Interviewer: The target here is Crl, the sigma factor-binding protein from Pseudaeromonas, and the sequence shown may be one domain of it. Crl is known for helping the stationary-phase sigma factor engage RNA polymerase.
The target sequence: MSAMHPNGRHTQDAFMQLGPYLRPEQSDSQRYFFDCLEVCLNLKHEPELREFWGWWLELTPCDSGFAMKSEFGLFSKEGIWEACTPPAKHKAALGASRQQFLGRLEALLTKWQMALVESRPAPASQPDEQPSAEPA
The binder is a nanobody, numbered straight along its chain rather than by an antibody scheme.
The starting design: QVQLVESGGGLVQAGGSLRLSCVVSGSVSGNVELGWYRQAPGKQRELVAAIFNPNNIEYVDSVKGRFTISKDNAKKTVYLQMNSLKPEDTADYFCNLARYYTGKLTVWGQGTQVTVSS

Folding the sequences together gives this model.
Amino acid sequence: MSAMHPNGRHTQDAFMQLGPYLRPEQSDSQRYFFDCLEVCLNLKHEPELREFWGWWLELTPCDSGFAMKSEFGLFSKEGIWEACTPPAKHKAALGASRQQFLGRLEALLTKWQMALVESRPAPASQPDEQPSAEPA
Amino acid sequence: QVQLVESGGGLVQAGGSLRLSCVVSGSVSGNVELGWYRQAPGKQRELVAAIFNPNNIEYVDSVKGRFTISKDNAKKTVYLQMNSLKPEDTADYFCNLARYYTGKLTVWGQGTQVTVSS
């Protein structure tokens, strides 16, 4: 039986309360996008040229609740996420940051009687989906 | 549109303290970086302290342990508490707001002068 999703505005408001991670301009009722810019690589550069190690996380509605994709990576000076492995010295902090968010997300979805499921690649298709939707 | 207004600068003796304030007016969607920068006469502007998303805080080495950046979301204000001031901290101090995503935004304040006498 399909989960009963709240309307899009109520969902977005609730997701915004999970922390400063939701990107409202990249989110709508069919896709919620979160990210965290955790460690700045080039702090001495002008703000518009900075790059960050961090993570992103995407939720899409599905029958049981939400399907999730997430990656650690590099947020480039071009304003896009790249699939780069963070340095080992940051791996613990990055993992802890995302796990803290996931804990809050799972608690919220449990209150909605919804599951959080990892997205699976379709057979014979690419597993690498990128957060490409932008409200420009 | 978004504007930043700094205050709290002035003349202070070495070893003294000042607290700078930066009020953010207007509305900004999404998450932003907030920071303090400084520029001494004839020098390039340099980072002093920044709050990244989430609440990660970075300081330039020369101010670590002496300066503290903080924010008050209800007042839309960013602070820089400056303790144990030295003459080399003399500069014009600027607040910055940056958003790194689609629809990138960077806004600078007009600055507030800090002068540390020996």
């Amino acid at each position: 039986m399909s989960a009963m999703h709240p309307n899009g505005r109520h969902t977005q408001d609730a997701f915004m309360q999970l922390g400063p991670y939701l990107r409202p301009e990249q989110s709508d009722s069919q896709r919620y996008f979160f990210d965290c810019l955790e460690v700045c690589l080039n702090l001495k550069h002008e703000p518009e040229l900075r790059e960050f190690w961090g993570w992103w996380l995407e939720l899409t509605p599905c029958d049981s609740g939400f399907a999730m994709k997430s990656e650690f990576g590099l947020f480039s000076k071009e304003g896009i996420w790249e699939a780069c492995t963070p340095p080992a010295k940051h791996k613990a902090a990055l993992g802890a940051s995302r796990q803290q968010f996931l804990g809050r997300l799972e608690a919220l979805l449990t209150k909605w009687q919804m599951a959080l499921v990892e997205s699976r690649p379709a057979p014979a298709s690419q597993p690498d989906e990128q957060p490409s939707a932008e409200p420009a | 549109q978004v504007q930043l207004v700094e205050s709290g600068g002035g003349l202070v003796q070495a070893g003294g303290s000042l607290r700078l304030s930066c009020v953010v007016s207007g509305s900004v969607s999404g998450n932003v970086e907030l920071g303090w920068y400084r520029q001494a006469p004839g020098k390039q502007r340099e980072l002093v302290a920044a709050i990244f998303n989430p609440n990660n805080i970075e300081y330039v080495d020369s101010v670590k342990g002496r300066f503290t950046i903080s924010k008050d979301n209800a007042k839309k204000t960013v602070y820089l508490q400056m303790n144990s001031l030295k003459p080399e901290d003399t500069a014009d101090y600027f607040c910055n707001l940056a958003r790194y995503y689609t629809g990138k935004l960077t806004v600078w304040g007009q600055g507030t002068q800090v002068t540390v006498s020996s």
What should a reader know before the first substitution?

Designer: That nothing here is measured: the structures and the effects on binding are all computed. As for the site, it combines a loop around the target's Pro20 to Gln26, a strand from Asp35 to Cys40, and a stretch from Leu43 to Arg50, with the target's Phe52 and Phe75 nearby. It offers greasy patches, exposed backbone and charges of both signs. In the starting model, the binder's Asn31 sits against Pro20, its Glu33 forms a salt bridge with Arg50, and its Tyr100 covers Leu37, Pro47, Phe52 and Phe75. Both chains have a Phe52, so I always say whose I mean.

Interviewer: Begin with p.Gly103Asp, in CDR3. What does the glycine do there?

Designer: It has no lasting contact with the target. The substitution is predicted to strengthen binding, and this mutant becomes the running best. Yet Asp103 doesn't settle against the target either. Elsewhere, the binder's Phe52 now reaches Arg50 and Asn53 bonds to the backbone of Leu37, while Pro54 loses Tyr21 and Cys36. Those contacts don't clearly explain the predicted gain, so I leave the cause open.

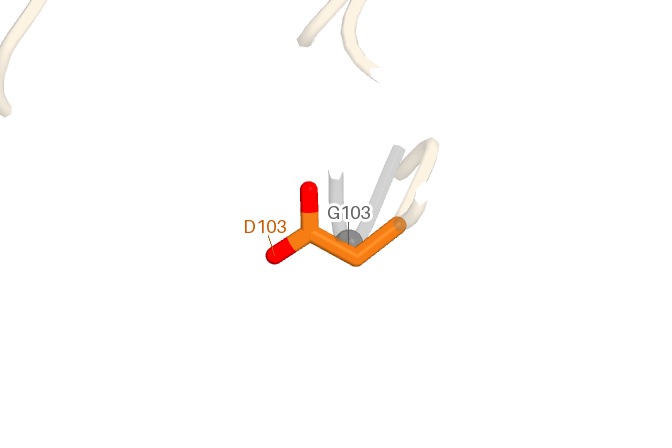
Close-up of p.Gly103Asp, with the old side chain in gray and the new one in orange; no target residue, which would be blue, is close enough to be drawn. In every panel, a dashed line is a polar contact in that particular model; the description keeps to bonds found in a majority of the models.

Interviewer: With Asp103 in place, p.Ser29Ala comes next, in CDR1. What is lost with the serine?

Designer: Very little, since Ser29 only grazes the target's Glu25. The substitution is predicted to be tolerated, with no clear change in binding, and the running best stays as it is. Ala29 has no steady contact at all. A small side chain at the edge of the interface probably contributes little, so trimming it costs little.

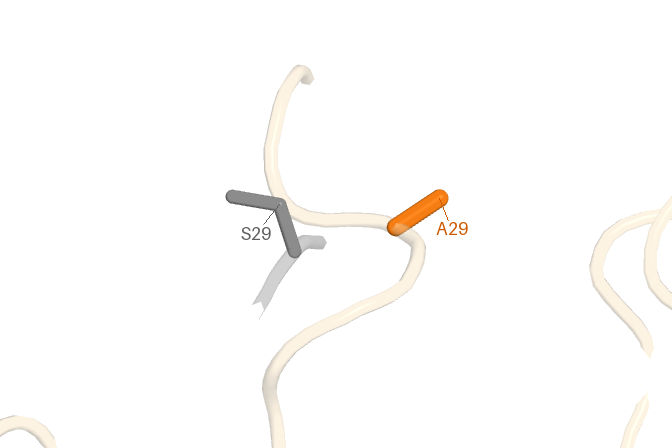
Close-up of p.Ser29Ala, with the old binder laid onto the new pose; no target residue is close enough to be drawn.

Interviewer: Then p.Tyr101Phe, in CDR3. That removes only a hydroxyl group.

Designer: In the running best, Tyr101 hydrogen-bonds to the target's Arg23 and Asp35 and lies against both, as well as Phe75. Taking the hydroxyl away is predicted to weaken binding, so the mutant is not carried forward. Phe101 keeps only its packing on Arg23. Tyr100 picks up a hydrogen bond to the backbone of Pro47, but that doesn't appear to compensate. The likely reason is that phenylalanine cannot hydrogen-bond through its side chain to these charged neighbors.

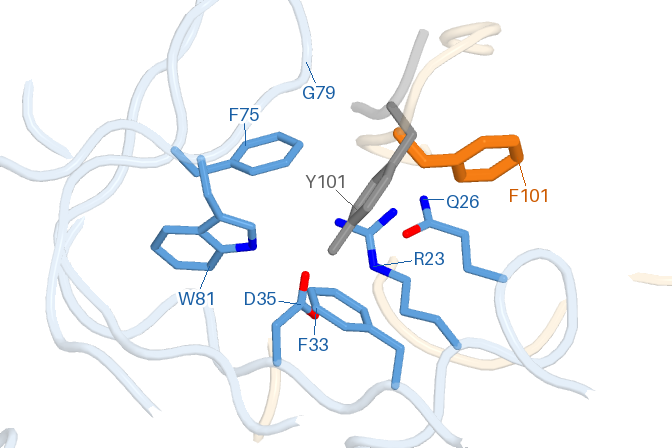
Close-up of p.Tyr101Phe, with the target's Arg23, Asp35 and Phe75 among the residues drawn.

Interviewer: Next is p.Lys104Glu, close by in CDR3, which reverses a charge.

Designer: Lys104 reaches across to hydrogen-bond with the backbone of the target's Glu48 and Lys77. Its replacement by glutamate is predicted to be damaging, and the running best is unchanged. The model cannot place Glu104's side chain with any certainty, and the lysine's hydrogen bonds are gone. Losing them, along with the positive charge near Glu48, is a plausible cause.

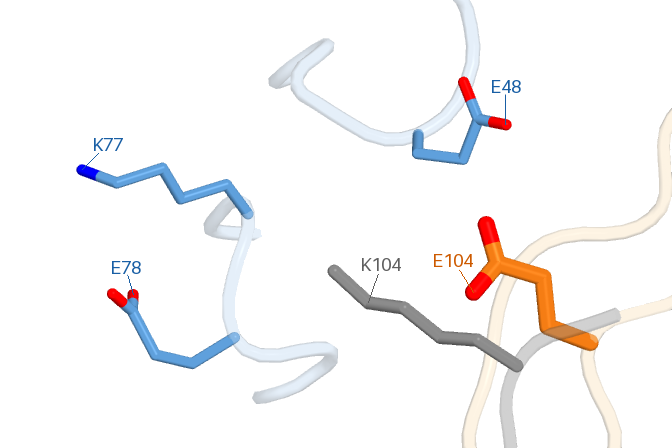
Close-up of p.Lys104Glu, with the target's Glu48, Lys77 and Glu78.

Interviewer: Now a double mutant, p.Ser29His/p.Glu33Val, both in CDR1. Doesn't the second substitution give up a salt bridge?

Designer: It does. Glu33 pairs with the target's Arg50, whereas Ser29 just brushes Glu25. Even so, the pair is predicted to strengthen binding by a large margin, and it becomes the running best. Val33 now nestles against Leu43, Arg50 and the target's Phe52, while His29 makes only a glancing contact with Pro20. The whole modelled pose moves, and Asn31 gains a hydrogen bond to the backbone of Leu37. A greasy side chain may suit Leu43 and Phe52 better than a charged one, but this mutant alone can't divide the credit between the two substitutions.

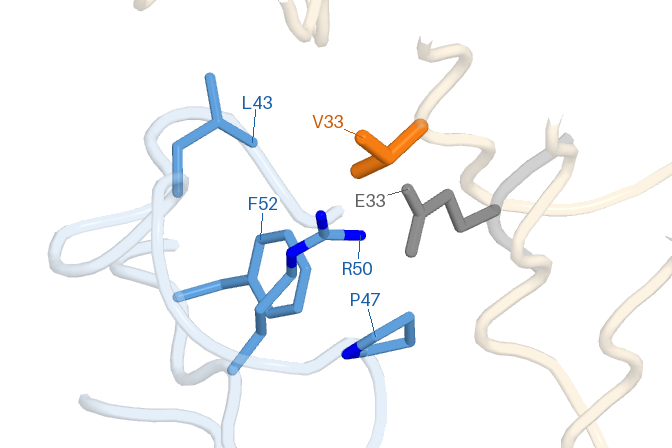
Close-up of p.Glu33Val from the double mutant, with the target's Leu43, Pro47, Arg50 and Phe52.

Interviewer: Back to position 101, on this new background: p.Tyr101Gln.

Designer: After the shift in pose, Tyr101 rests mainly on the target's Arg23. Glutamine is predicted to be tolerated here, with binding about level, so the running best stays. Gln101 turns to Asp35, with a hydrogen bond and packing, and also touches Leu37. Glu58 gains a salt bridge with Lys44, while Lys104 loses its bond to the backbone of Glu48. Glutamine gives up the aromatic ring but can still hydrogen-bond, which may be why it is accepted.

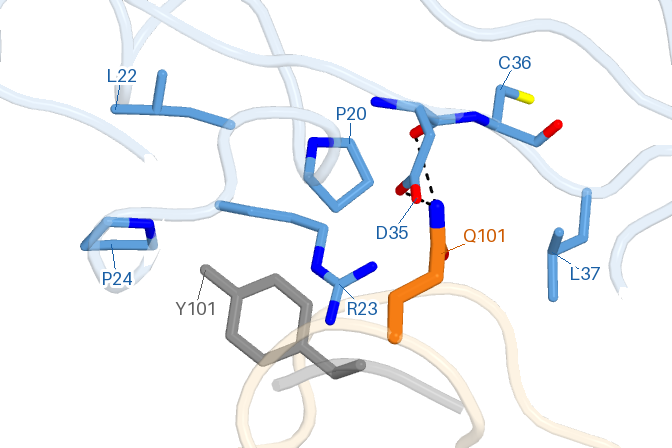
Close-up of p.Tyr101Gln, with the target's Arg23, Asp35 and Leu37 among the residues drawn.

Interviewer: What about p.Val33Glu, which puts the original residue back while His29 stays?

Designer: Val33 is packed against the target's Leu43, Arg50 and Phe52. Its reversal brings a large predicted loss, and the valine is kept. Glu33 recovers its salt bridge with Arg50, but the pose shifts again and Asn31 loses its hydrogen bond to the backbone of Leu37. This is the test that isolates position 33: with His29 present throughout, valine is strongly favored over glutamate. The inference is that burying a nonpolar side chain is worth more here than the salt bridge. What His29 adds remains unknown.

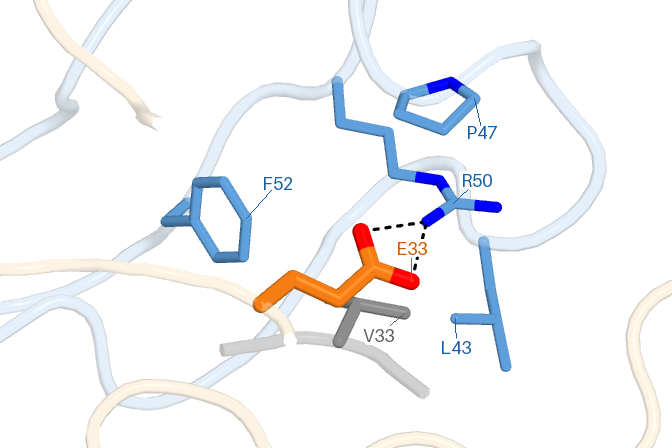
Close-up of p.Val33Glu, with the target's Leu43, Pro47, Arg50 and Phe52.

Interviewer: Two positions along, p.Asn31Trp puts a large aromatic side chain into CDR1.

Designer: Asn31 packs on the target's Leu37 and hydrogen-bonds to its backbone. Tryptophan is predicted to weaken binding severely, so asparagine remains. Trp31 lies on Pro20 and Tyr21 instead, and its link to Leu37 is gone. Val33 also loses contact with Leu43 and Arg50. The bulky ring probably doesn't fit without disturbing its neighbors, and the new aromatic contacts don't make up for that.

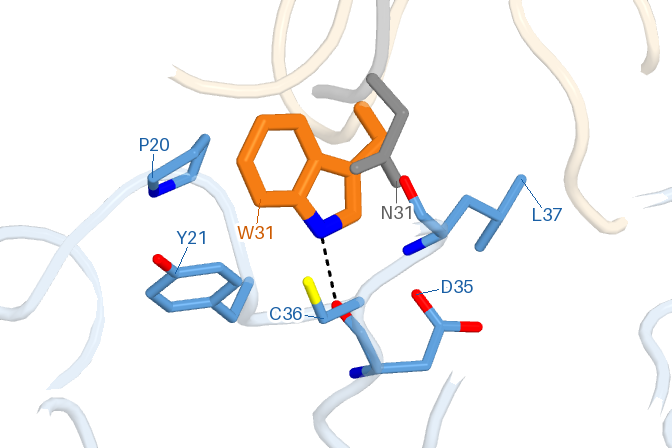
Close-up of p.Asn31Trp, with the target's Pro20, Tyr21, Asp35, Cys36 and Leu37.

Interviewer: And p.Asn31Gln, a much smaller step at the same position?

Designer: The starting point is the same, with Asn31 packed on Leu37 and bonded to its backbone. This time there is a predicted gain, and the glutamine mutant becomes the running best. Gln31 keeps the hydrogen bond and the packing on Leu37, and adds contact with Pro20 and Tyr21. His29 also gains a hydrogen bond to the backbone of Leu22. Glutamine has the same amide group on a longer chain, which probably lets it keep the polar contact while covering more surface.

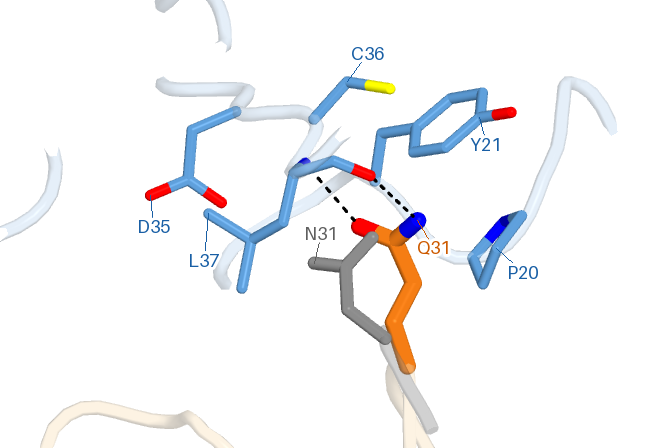
Close-up of p.Asn31Gln, with the target's Pro20, Tyr21, Asp35, Cys36 and Leu37.

Interviewer: Another pair follows: p.Gln31Ser in CDR1 with p.Phe52Ile in CDR2.

Designer: Gln31 holds the contacts just described, and the binder's Phe52 packs on the target's Leu37, Glu38 and Phe52. Together the substitutions are predicted to be highly damaging, and neither is kept. Ser31 is left with only a backbone-to-backbone hydrogen bond to Pro20. Ile52 touches Leu43 and the target's Phe52, but no longer Leu37 or Glu38. Both new side chains are smaller, which may leave the surface less well covered. How much each one costs can't be read from the pair.

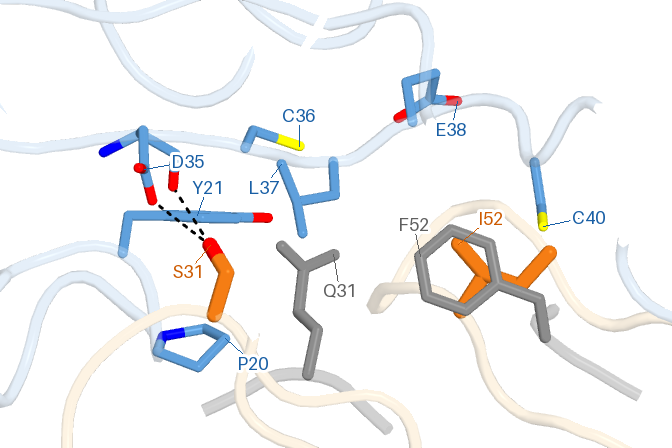
Close-up of p.Gln31Ser/p.Phe52Ile, with the target's Pro20, Tyr21, Leu37, Glu38 and Cys40 among the residues drawn.

Interviewer: Then p.Ala50Lys, at the start of CDR2.

Designer: Ala50 is a small residue resting on the target's Leu43. Lysine is predicted to weaken binding by a wide margin, so alanine stays. Lys50 does gain hydrogen bonds to the backbone of Leu43 and Lys44, and it still packs on Leu43. But its positive charge ends up near Arg50, and Tyr37 loses its hydrogen bond to that arginine. Repulsion between like charges is the likeliest reason.

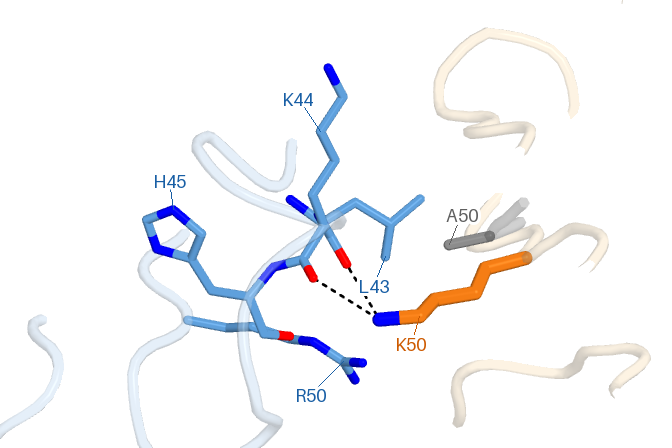
Close-up of p.Ala50Lys, with the target's Leu43, Lys44, His45 and Arg50.

Interviewer: At binder position 52, consider p.Phe52Pro by itself.

Designer: Phe52 is set against the target's Leu37, Glu38 and Phe52. Proline is predicted to be damaging, and the running best is unchanged. Pro52 meets Cys40 and Leu43 instead, while Val33 loses Leu43 and Glu58 loses Lys44. Proline is smaller and has no aromatic ring, so it probably can't replace what phenylalanine covers.

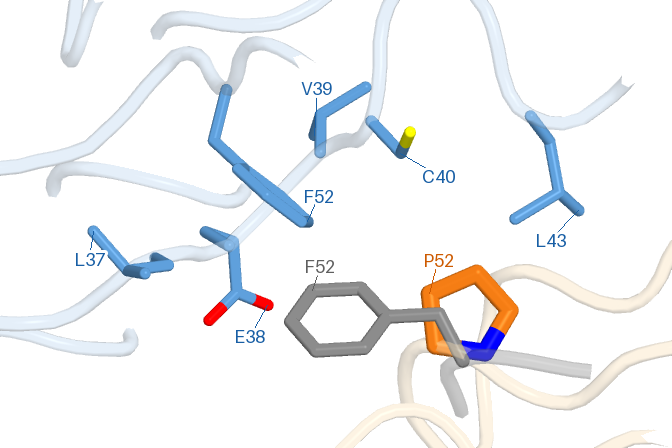
Close-up of p.Phe52Pro, with the target's Leu37, Glu38, Cys40, Leu43 and Phe52 among the residues drawn.

Interviewer: And p.Phe52Ile without the serine at position 31?

Designer: The same phenylalanine contacts are at stake. Isoleucine alone is still predicted to weaken binding, though less severely than the earlier pair, so phenylalanine stays. Ile52 keeps the target's Phe52 and gains Leu43, but gives up Leu37 and Glu38. Being greasy is apparently not enough; the larger, flat aromatic side chain seems to matter. The comparison also suggests that Ser31 added to the harm in the pair, although serine is never tested alone.

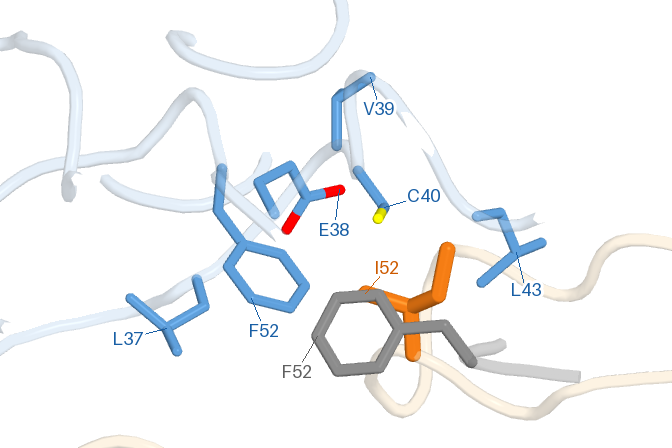
Close-up of p.Phe52Ile, with the target's Leu37, Glu38, Cys40, Leu43 and Phe52 among the residues drawn.

Interviewer: What if the residue there is small and polar, as in p.Phe52Thr?

Designer: That again removes the packing on Leu37, Glu38 and the target's Phe52. A large predicted loss follows, and the mutant is set aside. Thr52 makes only slight contact with Glu38, and Asn56 loses its hold on Cys40. Gln31 gains a hydrogen bond to the backbone of Asp35, without rescuing the design. Threonine is probably too small and too polar to fill the phenylalanine's place.

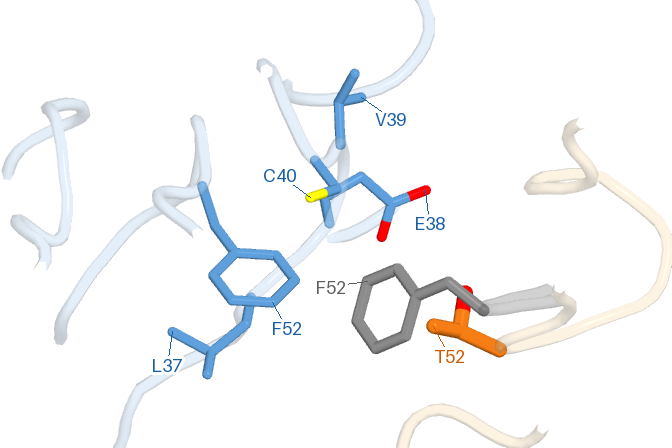
Close-up of p.Phe52Thr, with the target's Leu37, Glu38, Val39, Cys40 and Phe52.

Interviewer: Moving to the start of CDR3, there is p.Ala98Thr.

Designer: Ala98 lightly touches the target's Pro47 and Arg50. Threonine is predicted to be tolerated, leaving binding much the same, and the running best keeps its alanine. Thr98 packs more firmly on Pro47, without a clear benefit. The added bulk is modest, which may be why it does no evident harm.

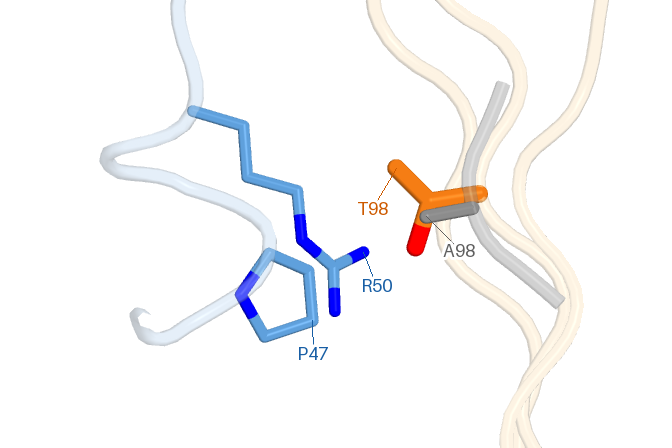
Close-up of p.Ala98Thr, with the target's Pro47 and Arg50.

Interviewer: And p.Tyr59Phe, at the far end of CDR2, where another hydroxyl goes?

Designer: Tyr59 has only a marginal contact with the target's Lys44. No clear change in binding is predicted, so tyrosine remains. In the mutant, the backbone of residue 59 hydrogen-bonds to Lys44. The hydroxyl has no notable partner on the target to begin with, which likely explains why its removal matters so little.

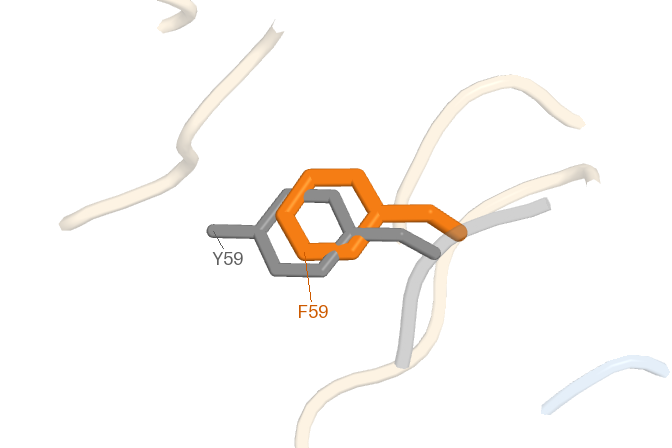
Close-up of p.Tyr59Phe; no target residue is close enough to be drawn.

Interviewer: Next door is p.Glu58Arg, a charge reversal in CDR2.

Designer: Glu58 packs on the target's Leu43 and Lys44. Arginine is predicted to be severely damaging, and glutamate is retained. Curiously, Arg58 packs on the same two residues, and Tyr101 even gains contact with Asp35 and Leu37. So the list of contacts doesn't account for the loss. Charge may: a negative side chain beside Lys44 has become a positive one.

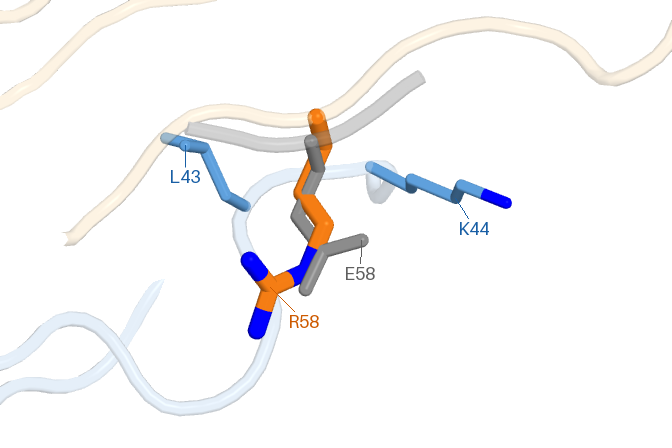
Close-up of p.Glu58Arg, with the target's Leu43 and Lys44.

Interviewer: Which design stands as the overall best?

Designer: The one carrying p.Ser29His/p.Asn31Gln/p.Glu33Val/p.Gly103Asp, which is predicted to bind far better than the start.
The final design: QVQLVESGGGLVQAGGSLRLSCVVSGSVHGQVVLGWYRQAPGKQRELVAAIFNPNNIEYVDSVKGRFTISKDNAKKTVYLQMNSLKPEDTADYFCNLARYYTDKLTVWGQGTQVTVSS

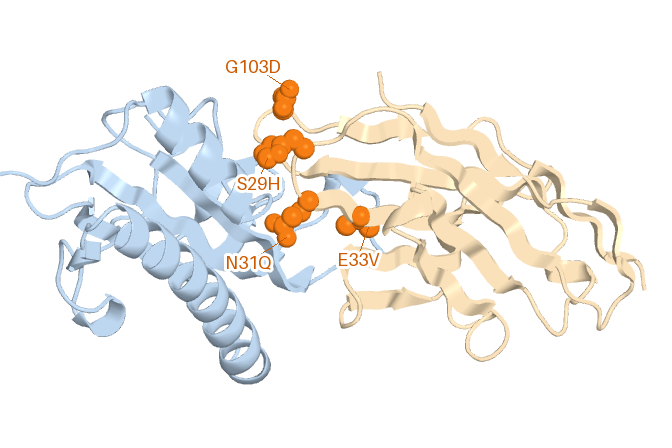
The whole final complex, with the target in pale blue, the binder in pale orange, and the side chains that differ from the start as orange spheres.

Interviewer: So what does this target want from a binder?

Designer: The predictions favor a greasy center with polar contacts around it. At position 33, they prefer valine to glutamate against Leu43, Arg50 and the target's Phe52. At 52, they favor phenylalanine; proline, isoleucine and threonine all fall short. At 31, they favor a side chain that reaches the backbone of Leu37 while covering Pro20 and Tyr21: glutamine does better than asparagine, and tryptophan does badly. Serine looks poor there too, but was only tried alongside a second substitution.

Charge matters around the rim. The predictions favor keeping Lys104, which bonds to target backbone, and Glu58, which sits beside Lys44. They speak against adding a positive charge at position 50 or 58, near Arg50 and Lys44. At 101, a side chain able to hydrogen-bond looks safer, since tyrosine and glutamine score alike while phenylalanine loses out, albeit in an earlier pose.

Positions 59 and 98 tolerate the modest changes tried. Asp103 is favored for reasons the contacts don't show, and His29 has no verdict of its own. Tyr100, Tyr37 and Arg45 also make contacts in the final model, with Tyr100 spanning Pro47, Arg50 and the target's Phe52. They are never varied here, so keeping them is the cautious choice rather than a tested lesson.